Designing a nanobody against an acyl carrier protein

The target is an acyl carrier protein from Rhodospirillales, possibly just one domain of it.

Target sequence: MAFRASIKQFLVEEFMPDVSMGQIEDDFDLIANGVIDSLGLLKVIAWLESRHELSIDVMDMVPENFSSVGAINAYLNRAKQLTAA

Starting nanobody, numbered sequentially rather than by an antibody scheme: QVQLQESGGGTVQPGGSLKLSCSAAPELSDSIFLMGWFRQAPGQEREFVAGILWGTGRTYYADSVKGRFTISRDNAMNAVYLQMNSVKAEDTAVYYCAAWIFVYGDPRRGLYIYWGQGTQVTVSS

Predicted structure:
Amino acid sequence: MAFRASIKQFLVEEFMPDVSMGQIEDDFDLIANGVIDSLGLLKVIAWLESRHELSIDVMDMVPENFSSVGAINAYLNRAKQLTAA
Amino acid sequence: QVQLQESGGGTVQPGGSLKLSCSAAPELSDSIFLMGWFRQAPGQEREFVAGILWGTGRTYYADSVKGRFTISRDNAMNAVYLQMNSVKAEDTAVYYCAAWIFVYGDPRRGLYIYWGQGTQVTVSS
Repeated sequence: MAFRASIKQFLVEEFMPDVSMGQIEDDFDLIANGVIDSLGLLKVIAWLESRHELSIDVMDMVPENFSSVGAINAYLNRAKQLTAA
Repeated sequence: QVQLQESGGGTVQPGGSLKLSCSAAPELSDSIFLMGWFRQAPGQEREFVAGILWGTGRTYYADSVKGRFTISRDNAMNAVYLQMNSVKAEDTAVYYCAAWIFVYGDPRRGLYIYWGQGTQVTVSS
């Protein structure tokens, strides 16, 4: 499942308007580099739930799942696979 | 060292009510992302009960407690409360307060989870 393009577009529009989608590397840590703060994480979670029709579990609200494009993409694949099972 | 102060546990009859409280140190007030409650019954995995996002007040509930439990917060006290109504035998567990705390310092900005010591809730006739 390839959600990277939509994730990158959202990040550019919300957090990094001077950056193109191609400049965002999958493993760039968005939290550690200050791109996403507390309010930013709320926006990311809200967007994911709306865009993908998910209810994100509180246990999943950890930096491991949301700190990078790669992490968010991996989380979405797991979350959508679990709900489809 | 982050410390969470839990209180309010005890014994309650089926169908009864109990209110749990948890507070975080005052210096953490700008750092809290989320606070909530988990529980663990003997022989079971720890499970989510309820949570509240600090910035918005949005609440989350496990299906097993929806309509019976209410989470609320007091920002001035850095406190979260769990109002437990219509309790059942299956609600018997140790209840743990948890807090998701943003650390803003460079270079190690991050989100970290802290746990309370737990408070026993026993539902018995």

The site spans helices and loops, roughly from target I31 to P63. It mixes hydrophobic residues such as L41, L42 and V58 with polar ones such as D37, S38 and E49. Every structure and effect on binding here is a model's prediction, not a measurement. Each trial mutates the incumbent, the best nanobody so far.

Trial 1. Q: What follows from L to F at position 28, G to L at 55 and W to R at 100? L28 has no steady contact, G55 grazes target L42, and W100 rests on target V58 and hydrogen-bonds to the M61 backbone. A: The variant ranks worse. The model cannot place it confidently, so no contacts explain the result.

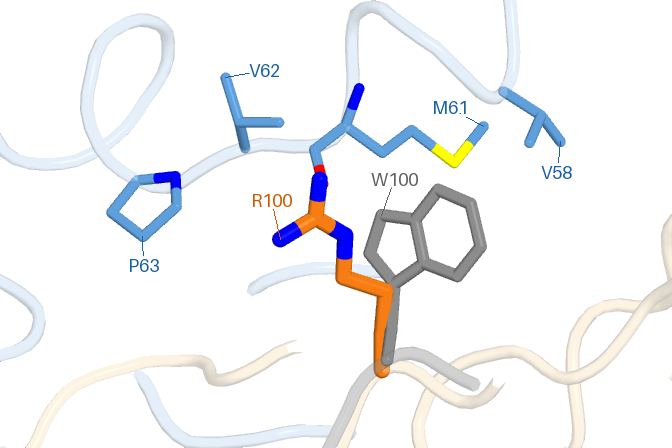
W to R at 100 near target V58, M61, V62 and P63, with the old side chain gray, the new orange and target residues blue. These views use one predicted model apiece and draw its polar contacts as dashes; the discussion ignores those that don't recur across predictions.

Trial 2. Q: Can CDR3 take F to Y at position 102 and L to Y at 111? F102 lies against target D37, S38 and L41, and L111 against target P63. A: The pair is predicted to be damaging. No reliable pose emerges; perhaps a hydroxyl or the added bulk fits poorly.

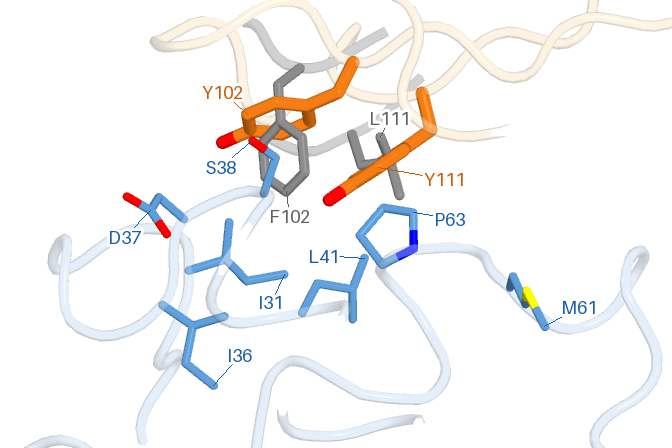
F to Y at 102 and L to Y at 111, near target D37, S38, L41 and P63.

Trial 3. Q: What about F to L at position 33 with L to W at 111? F33, in CDR1, contacts target S38, L41, L42, I45 and M61, while L111 meets target P63. A: This ranks worse, and its placement is uncertain. Leucine may cover less of the hydrophobic patch, or tryptophan may crowd its neighbors.

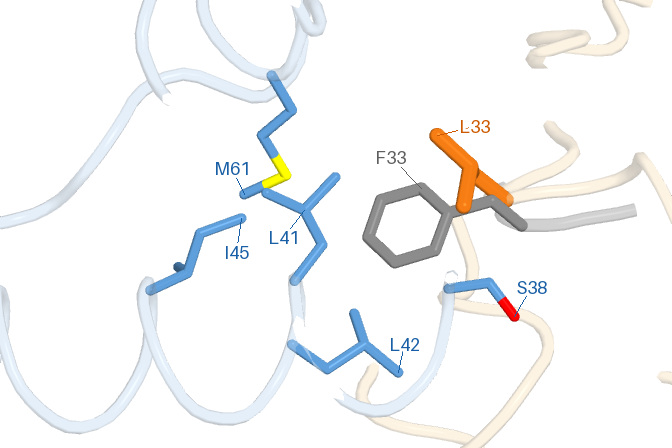
F to L at 33, near target S38, L41, L42, I45 and M61.

Trial 4. Q: How do F to T at position 102 and R to S at 109 fare? F102 covers target D37, S38 and L41, and R109 leans on target A32 and G34. A: The prediction is damaging, with no dependable pose. Both replacements are small and polar, and plausibly give up packing.

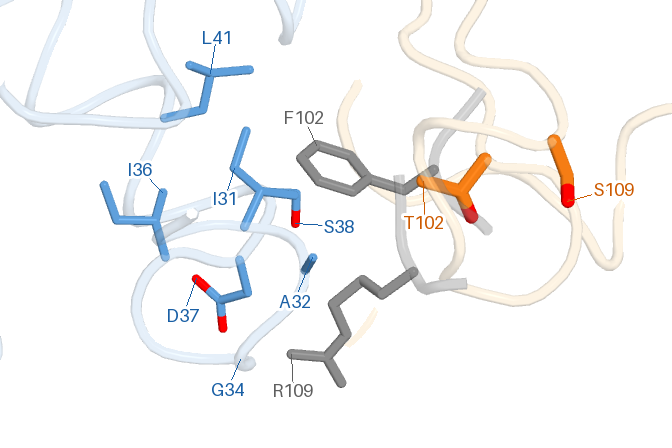
F to T at 102 and R to S at 109, near target A32, G34, D37, S38 and L41.

Trial 5. Q: What comes of L to F at position 28 and D to E at 106, where neither old residue steadily touches the target? A: The variant ranks better and becomes the incumbent. The new residues make no steady contact either. However, binder R108 gains a salt bridge to target D29 and binder R109 a hydrogen bond to the target's I36 backbone, while binder F102 leaves target L41. The benefit may come indirectly, through loop shape.

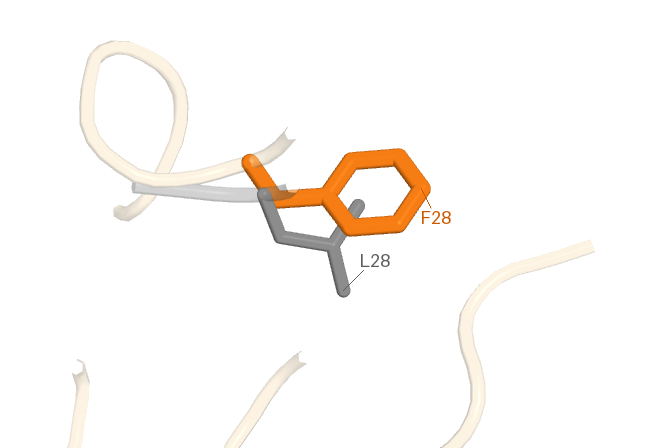
L to F at 28, with no target residue close enough to draw.

Trial 6. Q: Suppose we make L to S at position 34 and F to W at 102? L34 touches target V58, and F102 now meets target I31, D37 and S38. A: The pair ranks far worse and cannot be placed with confidence. Serine may forfeit a hydrophobic contact, or tryptophan may be too large.

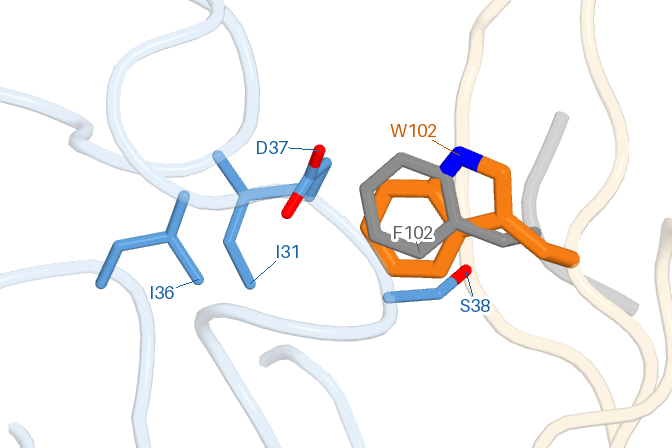
F to W at 102, near target I31, I36, D37 and S38.

Trial 7. Q: What about G to L at position 55, W to R at 100 and G to T at 105? G55 grazes target L42, W100 contacts target V58 and the M61 backbone, and G105 has no steady partner. A: The set is predicted to be advantageous and is carried forward. L55 covers target S38, L39 and L42, R100 lies on target V62, and T105 stays clear. Binder F102 regains target L41, while binder R109 loses its bond to target I36. Leucine plausibly fills space that glycine leaves empty. Yet the same mutations at 55 and 100 appear in trial 1, so context matters: this variant differs from that one only by T105 and E106.

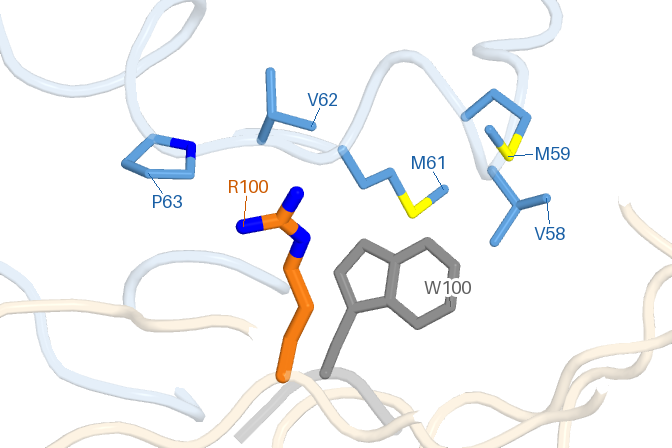
W to R at 100, near target V58, M59, M61, V62 and P63.

Trial 8. Q: How do T to I at position 56 and P to S at 107 compare? T56 just brushes target L42, and P107 has no steady contact. A: They rank better, giving a new incumbent. I56 settles against target L42, and S107 stays off the target. Binder Y104 now hydrogen-bonds to the target's I31 backbone and lies on A32 and G34. Isoleucine likely suits its leucine partner, and losing proline may let CDR3 adjust, but the effects cannot be separated.

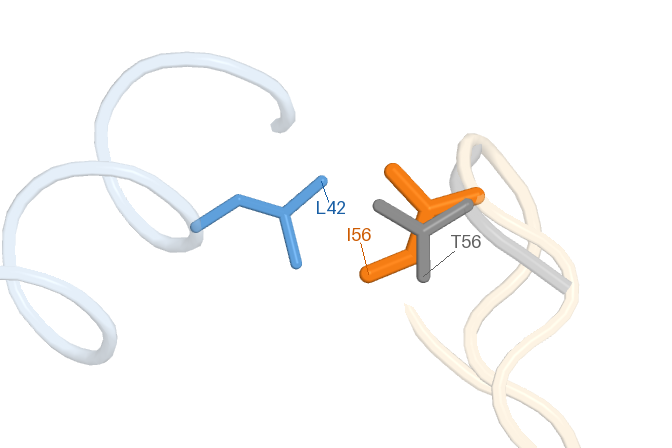
T to I at 56, beside target L42.

Trial 9. Q: What happens with L to S at position 55 and F to A at 102? L55 covers target S38, L39 and L42, and F102 covers target I31, D37, S38 and L41. A: The pair is predicted to be severely damaging. No trustworthy pose remains, probably because both mutations strip away hydrophobic surface.

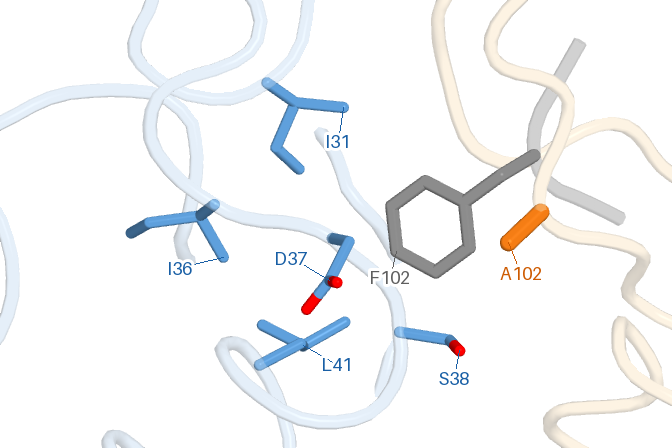
F to A at 102, near target I31, D37, S38 and L41.

Trial 10. Q: And F to P at position 33, L to I at 53 and F to W at 102? F33 contacts target L41, L42 and M61, L53 meets target L42, and F102 spans target I31, D37, S38 and L41. A: This ranks far worse, with its position unresolved. Proline removes an aromatic ring and may distort CDR1, though either other mutation could contribute.

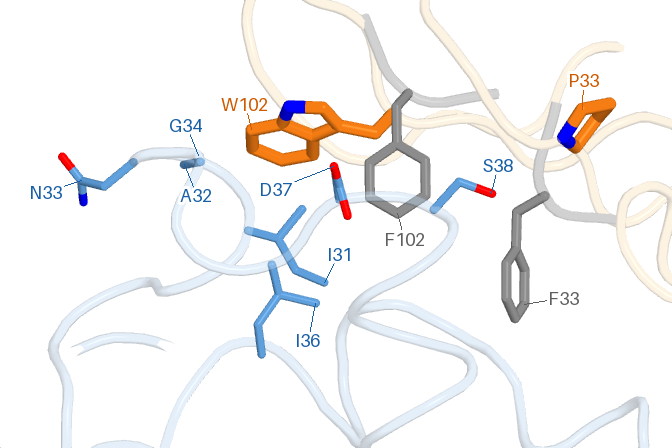
F to W at 102 and F to P at 33, laid onto the earlier design's pose near target I31, D37 and S38.

Trial 11. Q: What do I to L at position 32 and L to I at 55 do? The I32 backbone hydrogen-bonds to target S38, and L55 covers target S38, L39 and L42. A: They are predicted to be tolerated, ranking about level, and the incumbent stays. Both positions keep their contacts, although binder I56 loses target L42. A backbone bond needs no particular side chain, and these isomers presumably fill similar space.

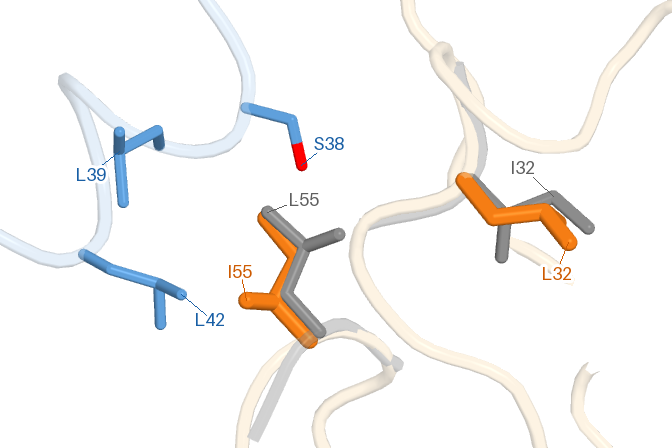
L to I at 55 and I to L at 32, near target S38, L39 and L42.

Trial 12. Q: What of E to D at position 106 and S to R at 107, where neither old residue has a steady target partner? A: The ranking is essentially unchanged, so the incumbent remains. Neither new residue engages the target, which may be why the added charge is tolerated.

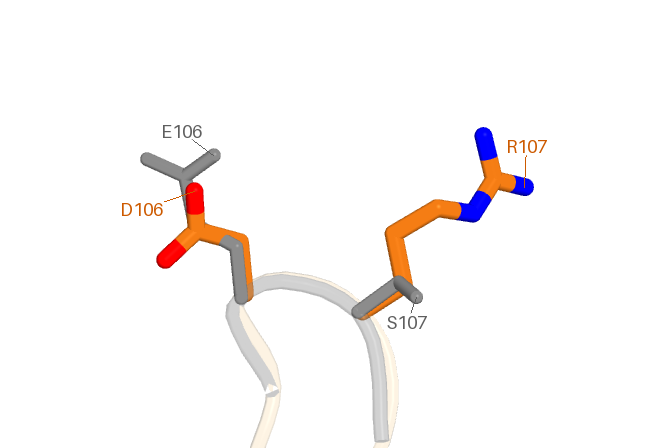
E to D at 106 and S to R at 107, with no target residue close enough to draw.

Trial 13. Q: How about D to E at position 30, F to H at 33 and R to L at 109? D30 has no steady contact, F33 meets target L41, L42 and M61, and R109 rests on target A32 and hydrogen-bonds to its backbone. A: The variant ranks far worse and has no convincing pose. Histidine may be too polar for that patch, and leucine's side chain cannot hydrogen-bond.

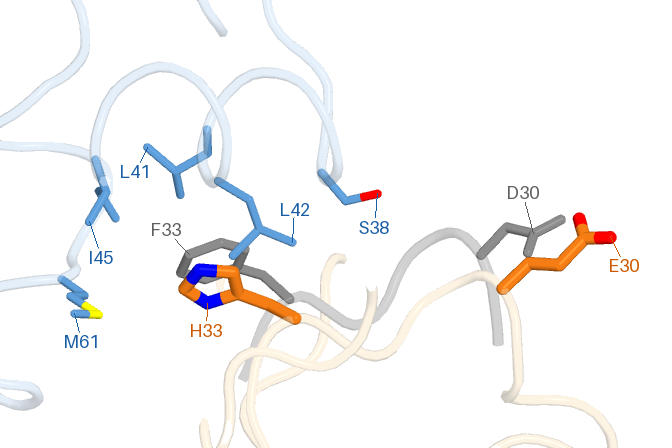
F to H at 33 and D to E at 30, near target L41, L42 and M61.

Trial 14. Q: What results from L to K at position 55 and R to P at 109? L55 covers target S38, L39 and L42, and R109 both touches and hydrogen-bonds to target A32. A: The predicted effect is damaging. K55 only skims leucine's partners, and P109 touches target A32 without the bond. Binder Y104 loses target I31, A32 and G34. Charge probably suits position 55 poorly, and proline may reshape CDR3.

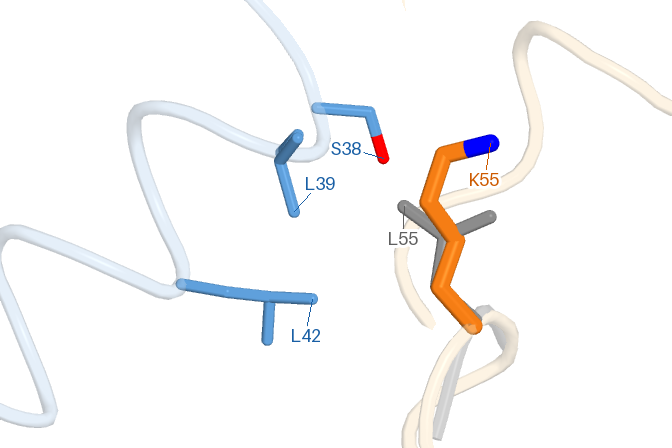
L to K at 55, near target S38, L39 and L42.

Trial 15. Q: What about Y to K at position 60 and Y to V at 104? Y60 lies on target V58 and M61, and Y104 contacts target A32, G34 and the I31 backbone. A: The pair ranks far worse. K60 keeps target V58 and forms a salt bridge with D57 but loses M61, and V104 has no steady contact. Binder R109 gains target G34, while binder F48 loses target V58 and binder L55 loses target S38 and L39. The salt bridge apparently cannot repay the lost packing.

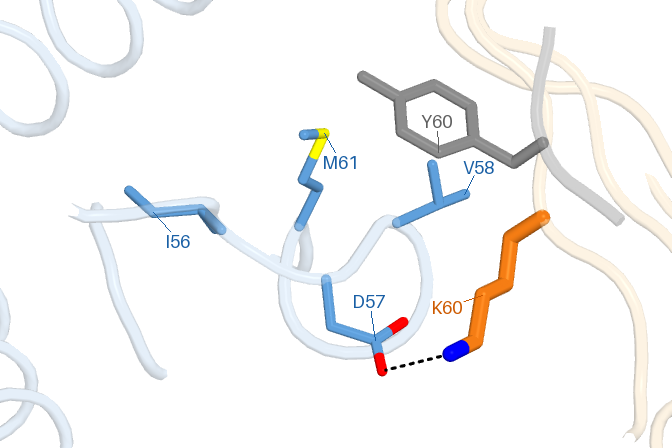
Y to K at 60, near target D57, V58 and M61.

Trial 16. Q: How do L to Y at position 55 and R to T at 109 fare? L55 meets target S38, L39 and L42, and R109 holds target A32 through packing and a hydrogen bond. A: They rank worse. Y55 keeps target S38 and L42 but misses L39, and T109 touches target A32 without bonding. Binder Y104 gains a hydrogen bond to the target's I36 backbone but leaves A32. A flat ring may fit less well than leucine, or threonine may be too short.

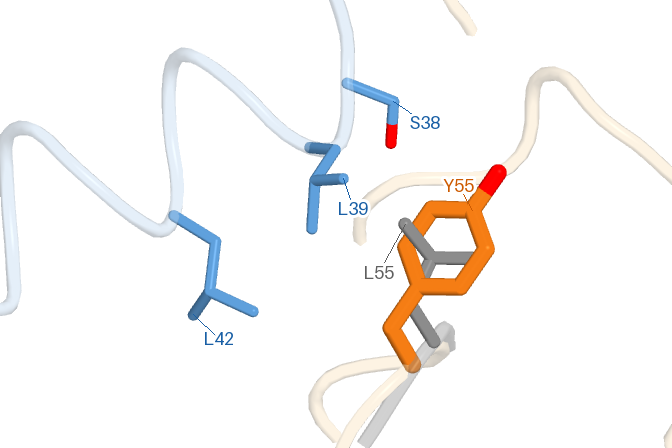
L to Y at 55, near target S38, L39 and L42.

Trial 17. Q: What follows from I to K at position 32 and F to D at 33? The I32 backbone bonds to target S38, and F33 contacts target L41, L42 and M61. A: The pair is predicted to be severely damaging, and the model settles on no reliable pose. Aspartate among hydrophobic residues is a likely cost, though lysine may share the blame.

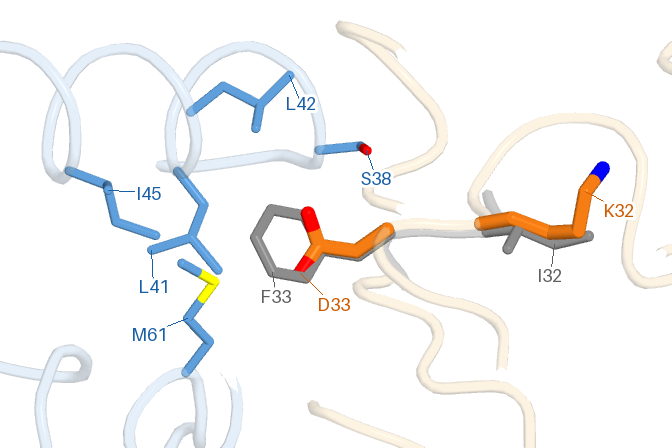
F to D at 33 and I to K at 32, laid onto the earlier design's pose near target S38, L41, L42 and M61.

The best design comes from trial 8 and carries the mutations of trials 5, 7 and 8. It ranks far better than the start, with a confidently predicted interface.

Final sequence: QVQLQESGGGTVQPGGSLKLSCSAAPEFSDSIFLMGWFRQAPGQEREFVAGILWLIGRTYYADSVKGRFTISRDNAMNAVYLQMNSVKAEDTAVYYCAARIFVYTESRRGLYIYWGQGTQVTVSS

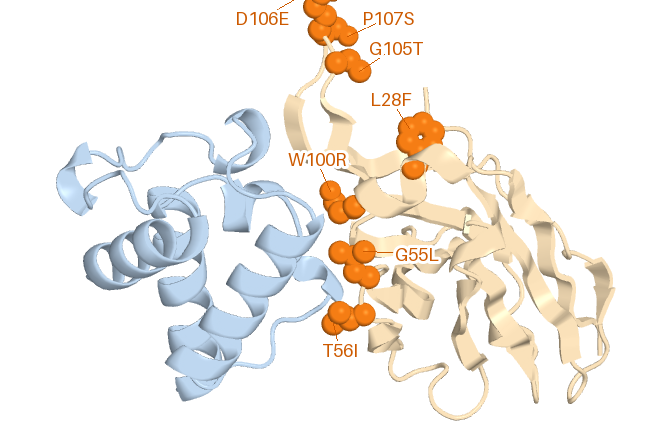
The final complex, with the target pale blue, the binder pale orange and side chains that differ from the start as orange spheres.

What does this target want? The predictions favor hydrophobic cover around target L39, L41, L42 and M61, supplied by binder F33, L53, a leucine or isoleucine at 55, and I56. Binder F102 extends that cover toward target I31. Binder L34, F38, F48 and Y60 share the surface formed by target V58, M59 and M61, while binder R100 and L111 meet target V62 and P63.

Polar contacts complete the modelled interface. Binder Y104 and R109 hydrogen-bond to the target backbone at I31 and A32, binder R58 pairs with target E49, and the backbone of binder I32 bonds to target S38.

The predictions argue against replacing binder F33, F102 or R109, putting serine, lysine or tyrosine at 55, or giving up the tyrosines at 60 and 104 together. Because mutations always arrive in groups, each single-position preference remains an inference.